Q: What chemical problem does this site on the CptIN family toxin from Mycoplasma anserisalpingitidis pose for a nanobody?

A: The site is largely greasy. Strands present aliphatic and aromatic side chains, which reward a binder that covers them with well-fitted hydrophobic groups. Yet strands also have polar backbone, and charged and polar residues sit among the greasy ones. A binder has to fill the hydrophobic surface without leaving those polar groups unsatisfied.

Q: How are the effects of mutations judged here?

A: Nothing has been measured in a laboratory: both the structures and the effects are computed, each effect being read from how a structure prediction model scores the interface. Whether any of these designs really binds is unknown.

Q: Here are the sequences, each numbered sequentially from its first residue, so the nanobody numbers do not follow an antibody scheme.
Target, the toxin: MKVKEGYCYHIKDEFFIKFDSQNLLINKEDNGYRPHFYAIRDFENNEILWMIPISSRIKKYKKIMNDKFSKFNRCNTIVIGEFAHRQRAFLIQNAFPIKETYIDHIHVI
Binder, the starting nanobody: QVQLVESGGGLVQAGGSLRLSCAASGSNFRILNSGWYRQAPGKERELVAAIFIGGSTEYADSVKGRFTISRDNAKNTVYLQMNSLKPEDTAVYYCNFQVLIIRSGRLVGDEYWGKGTPVTVSS
The first trial is N28S, in CDR1. What does swapping this amide for a small hydroxyl do?

A: It is predicted to leave binding about where it was, so Asn28 stays. The model settles on no reliable placement for the nanobody with either residue, so there are no contacts from which to explain the result.

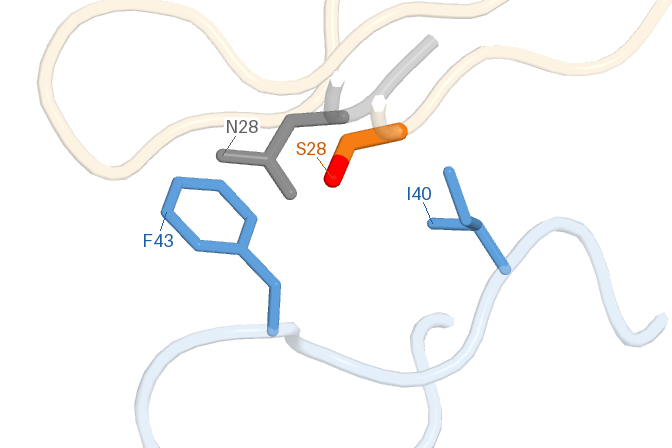
Close-up of N28S, with the old side chain in gray, the new one in orange and the target's Ile40 and Phe43 in blue. Here and below, any dashes link polar atoms that lie close in one sampled model; a bond that most other predictions lack is treated as absent in the text.

Q: Trial 2 is T57A, near the end of CDR2. It removes a hydroxyl and leaves a small methyl side chain. What follows?

A: A predicted gain, and a plain one, so Ala57 is carried forward. The contacts don't say why: the starting design has no dependable pose to compare with, and Ala57 itself holds no lasting contact with the toxin.

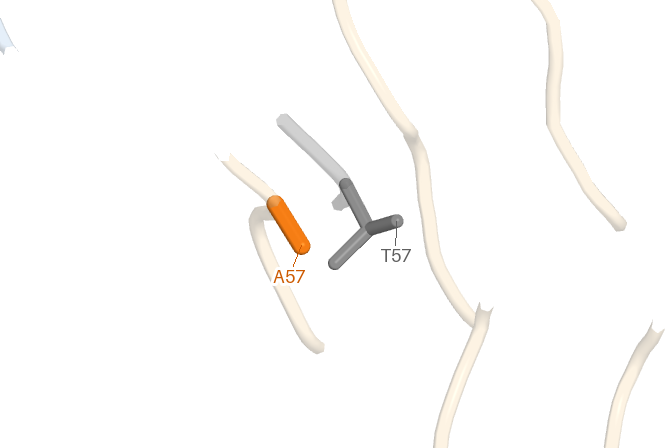
Close-up of T57A, where no target residue lies close enough to be drawn.

Q: Next door, trial 3 is E58N, which replaces a negatively charged side chain with a neutral amide. Does the charge matter?

A: The predicted effect is positive, again plainly so, and Asn58 joins Ala57 in the best design so far. Neither Glu58 nor Asn58 keeps a steady contact with the target, so the interface offers no direct explanation. Losing a negative charge could matter at longer range, but nothing in the contacts shows it.

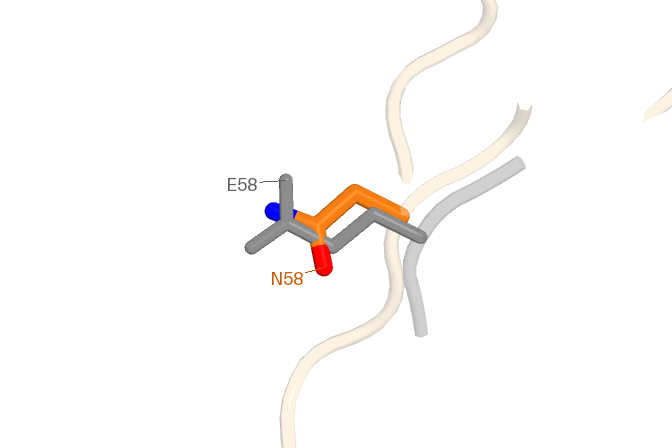
Close-up of E58N, where no target residue lies close enough to be drawn.

Q: Trial 4 moves to CDR3 with L100I. Both side chains are aliphatic and equal in size; only the branching differs. Is that enough to matter?

A: Yes, it is predicted to strengthen binding, and Ile100 is kept. Leu100 rests against the toxin's Phe37, Ile52 and Ile92. Ile100 keeps Ile92 but otherwise turns to Ala39 and Ile40. The likely reason is shape, since hydrophobicity hardly changes: the isoleucine seems to suit this patch better.

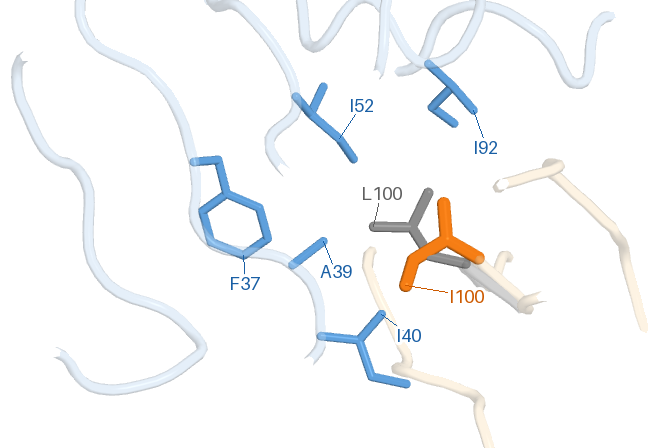
Close-up of L100I, with the target's Phe37, Ala39, Ile40, Ile52 and Ile92.

Q: Trial 5 is F52L, in CDR2, trading an aromatic ring for a smaller aliphatic chain. What happens?

A: A large predicted gain, and Leu52 enters the best design so far. The contacts alone would not suggest it. Phe52 lies against the target's Gly81, while Leu52 only grazes Ile80 and Gly81. Perhaps the bulky ring is a poor match for a glycine surface, but the local picture doesn't settle the question.

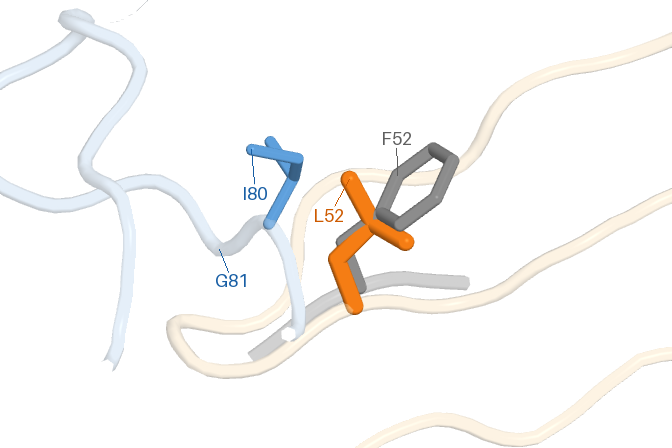
Close-up of F52L, with the target's Ile80 and Gly81.

Q: Trial 6 returns to position 100 with I100F. The ring offers more hydrophobic surface than isoleucine. Is it put to use?

A: It reaches more of the toxin, yet the result is a large predicted loss, and Ile100 stays. Phe100 touches Phe37, Ala39, Ile52, Phe90 and Ile92, but gives up Ile40. Elsewhere, the binder's Leu32 shifts from Ile92 to Phe90, and Ile53 loses both its backbone hydrogen bond with Glu82 and its contact with Phe83. The larger ring probably displaces its neighbours, costing more than its own contacts return.

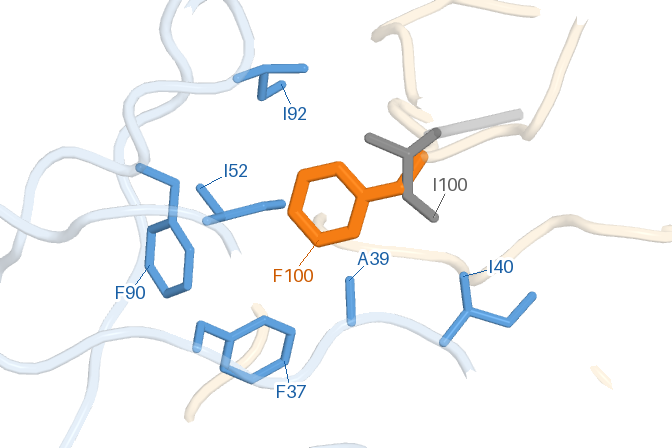
Close-up of I100F, with the target's Phe37, Ala39, Ile40, Ile52, Phe90 and Ile92.

Q: Trial 7 is I53G, in CDR2, which strips the side chain away altogether. How much does the design depend on it?

A: Heavily, by this prediction: binding is expected to weaken by a large margin, so Ile53 remains. Ile53 nestles among the toxin's Phe37, Phe83 and Phe90, and its backbone hydrogen-bonds with that of Glu82. With Gly53 the model no longer finds a dependable pose. Glycine has no side chain to offer those aromatic residues, which is the likely cause.

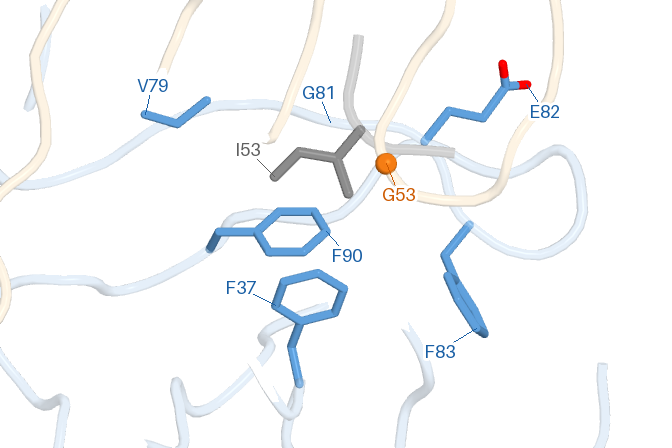
Close-up of I53G, with the target's Phe37, Val79, Gly81, Glu82, Phe83 and Phe90.

Q: In CDR1, trial 8 is N33L: a polar amide becomes a greasy side chain, facing a site that is itself greasy. Does like attract like?

A: Not here. The predicted effect is strongly negative, and Asn33 is retained. Its side chain makes a hydrogen bond to the backbone of the target's Ile80; Leu33 cannot, and sits against Val79 instead. The backbone hydrogen bond between Ile53 and Glu82 also disappears, while Arg30 leaves Glu5 and Ala39 for Ile40. Leu52 does gain contact with Phe83 and Phe90, but the lost polar contacts probably weigh more.

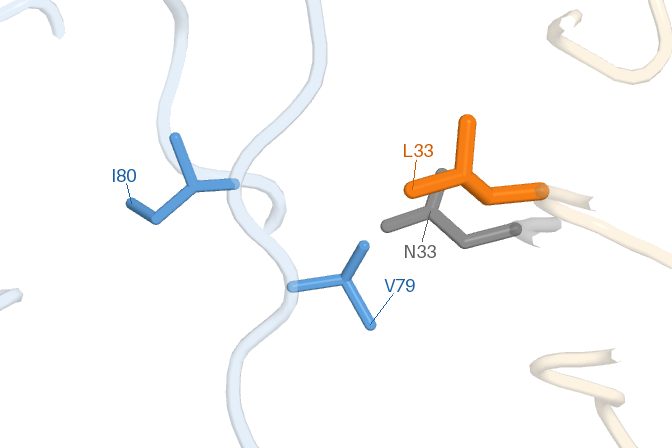
Close-up of N33L, with the target's Val79 and Ile80.

Q: Trial 9, L32I, is another exchange of aliphatic isomers, this time in CDR1. Does isoleucine suit this position too?

A: No, a large loss is predicted, and Leu32 stays. Leu32 covers Val79 and Ile92 on the toxin; Ile32 keeps Val79 but swaps Ile92 for Phe37. Around it, Ile53 loses Phe83, Gln98 loses Val79 and Ile100 trades Ile40 for Ile52. Hydrophobicity is nearly unchanged, so the different shape is the likelier culprit.

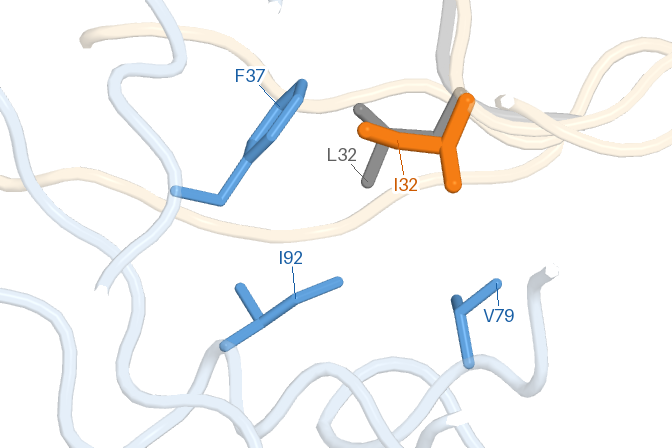
Close-up of L32I, with the target's Phe37, Val79 and Ile92.

Q: Trial 10 is E111S, late in CDR3, removing a negative charge and shortening the side chain. What is the effect?

A: Essentially none is predicted, and Glu111 stays in the best design so far. Both residues make only a passing contact with the target's Asn76. Leu52 picks up contact with Gly81, without a visible benefit. A side chain this lightly engaged probably has little to lose.

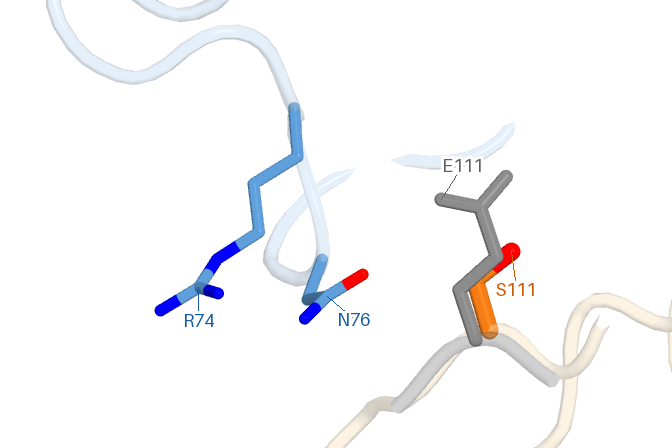
Close-up of E111S, with the target's Arg74 and Asn76.

Q: Trial 11 is R106E, also in CDR3. It reverses a charge outright. Does the toxin notice?

A: Apparently not: predicted binding holds level, and Arg106 is kept. Arginine and glutamate alike just skim the toxin's Trp50. With so slight a contact and no salt bridge seen for Arg106, the sign of the charge seems to matter little.

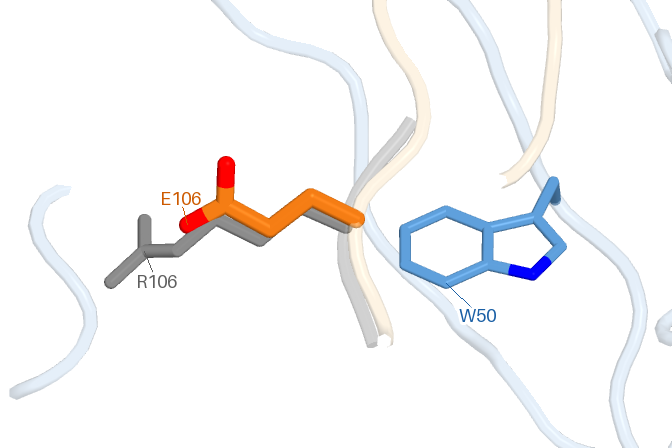
Close-up of R106E, with the target's Trp50.

Q: Trial 12 is G54V, in CDR2, beside Ile53. It adds a branched hydrophobic side chain where there was none. Does the extra grease help?

A: It is predicted to weaken binding greatly, so Gly54 remains. Gly54 lightly meets Glu82 and Phe83, and Val54 does secure firmer contact with Phe83. But Ile53 loses that same phenylalanine along with its backbone hydrogen bond to Glu82, and Leu32 comes away from Val79. New contacts between Leu52 and Gly81, and from the backbone of Gly109 to Asn76, don't make up for this. The added bulk probably disturbs its neighbours.

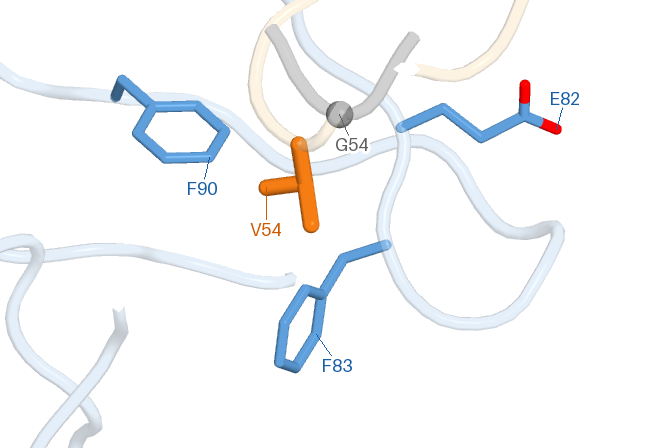
Close-up of G54V, with the target's Glu82, Phe83 and Phe90.

Q: Another glycine, in CDR3, is changed in trial 13: G109H. Histidine brings both a ring and hydrogen-bonding groups. What do they achieve?

A: Plenty of contact, but a large predicted loss, and Gly109 is kept. Where glycine merely brushes Asn76 and Ile92, His109 lies against Asn76, Val79 and Ile92 and hydrogen-bonds to the backbone of Asn76. Meanwhile Leu32 loses Ile92, Ile53 loses Phe83 and Gln98 loses Val79. The larger side chain seems to win its place at its neighbours' expense.

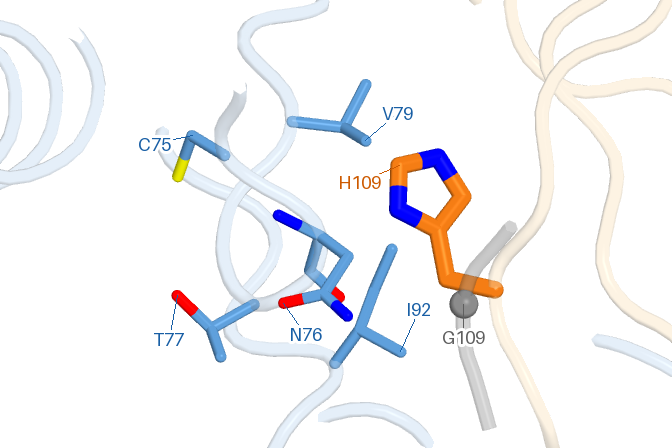
Close-up of G109H, with the target's Cys75, Asn76, Thr77, Val79 and Ile92.

Q: Trial 14 goes back to position 53 with I53M. Methionine is hydrophobic too, but longer and unbranched. Can it stand in for isoleucine?

A: The prediction says no: the loss is large, and Ile53 stays. Met53 keeps Phe37, Phe90 and the backbone hydrogen bond with Glu82, but drops Phe83. Leu32 also loses Ile92, while Arg30 gains Phe37. Being hydrophobic is evidently not sufficient here; the more compact, branched shape probably fits better among the aromatic residues.

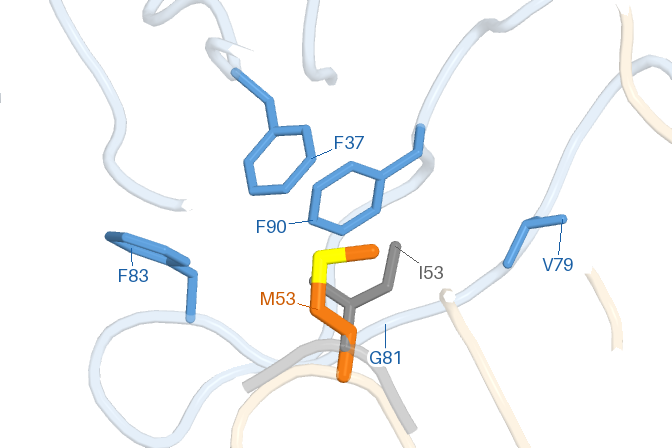
Close-up of I53M, with the target's Phe37, Val79, Gly81, Phe83 and Phe90.

Q: Trial 15 is Q98E, in CDR3. The size is nearly the same, but a neutral amide becomes a negative charge. Does that matter?

A: A great deal, with a large predicted loss, so Gln98 remains. Both side chains rest on the toxin's Val79, so the contact itself looks unchanged. The likely cost is the charge, which is poorly suited to a hydrophobic neighbour.

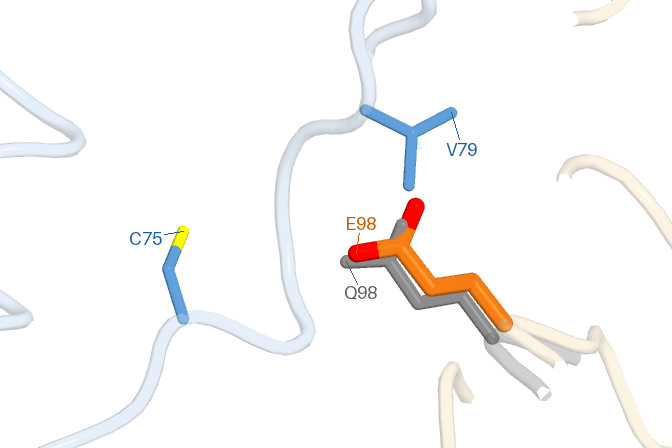
Close-up of Q98E, with the target's Cys75 and Val79.

Q: Trial 16 revisits position 106 with R106K, keeping the positive charge but changing the group that carries it. Any difference?

A: No change to speak of in predicted binding, and Arg106 stays. Lys106, like arginine, only skims Trp50. Ser56 gains a hydrogen bond to the backbone of Glu82, without a noticeable effect overall.

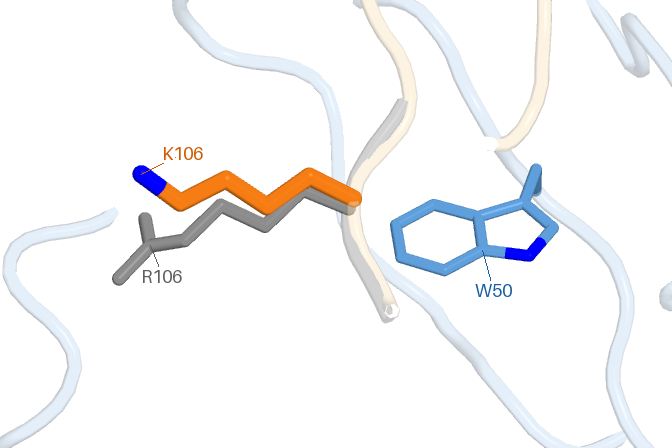
Close-up of R106K, with the target's Trp50.

Q: Trial 17 repeats N28S, now in a background that carries T57A, E58N, L100I and F52L. What does it do here?

A: Predicted binding again stays about level, and Asn28 is kept. This time there are contacts to compare: Asn28 sits against the toxin's Phe43, whereas Ser28 makes only light contact with Ile40 and Phe43. The smaller side chain reaches less, but that contact seems to contribute little.

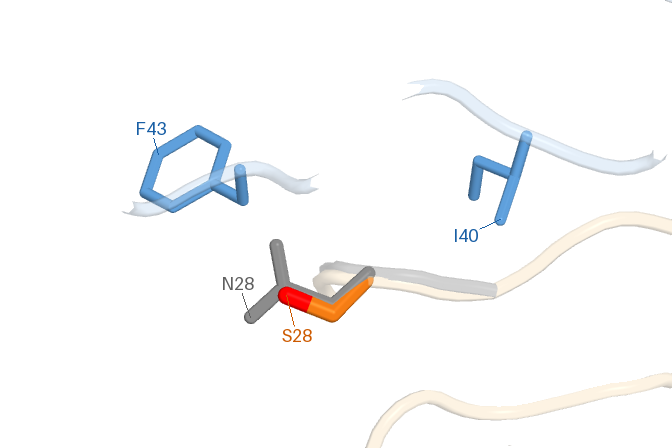
Close-up of N28S in the later background, with the target's Ile40 and Phe43.

Q: Which design comes out best overall?

A: The one carrying T57A, E58N, L100I and F52L. It is predicted to bind far better than the start, and the model now places it with confidence.
Best design: QVQLVESGGGLVQAGGSLRLSCAASGSNFRILNSGWYRQAPGKERELVAAILIGGSANYADSVKGRFTISRDNAKNTVYLQMNSLKPEDTAVYYCNFQVIIIRSGRLVGDEYWGKGTPVTVSS

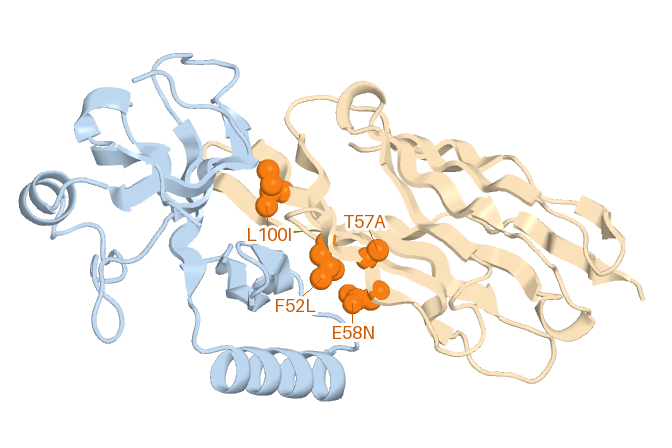
The whole final complex, with the target in pale blue, the binder in pale orange and the side chains that differ from the start as orange spheres.

Q: So what does this target want from a binder?

A: The predictions favor a closely fitted hydrophobic core with a few well-placed polar contacts. Ile53 belongs among Phe37, Phe83 and Phe90, where neither glycine nor methionine replaces it. Leu32 suits Val79 and Ile92 better than isoleucine does, while position 100 prefers isoleucine to leucine and disfavors phenylalanine. Ile102, against Ile40, Phe43 and Trp50, and Leu107, against Trp50, Ile52 and Ala95, look like part of the same core, though neither was varied.

Among the polar positions, 33 calls for a side chain like asparagine's that can hydrogen-bond to the backbone of Ile80, and 98 for a neutral one such as glutamine. Arg30, in a salt bridge with Glu5, and Ser56, hydrogen-bonded to Glu82, appear useful but are untested.

What to avoid is bulk at Gly54 and Gly109, where new contacts come at the neighbours' expense, and a negative charge against Val79. Positions 28, 106 and 111 tolerate the changes tried. Leucine at 52, alanine at 57 and asparagine at 58 are favored, but the contacts leave the reasons open. The broader lesson is to judge a mutation by what it does to the whole interface, since a side chain that touches more of the target can still be predicted to weaken binding.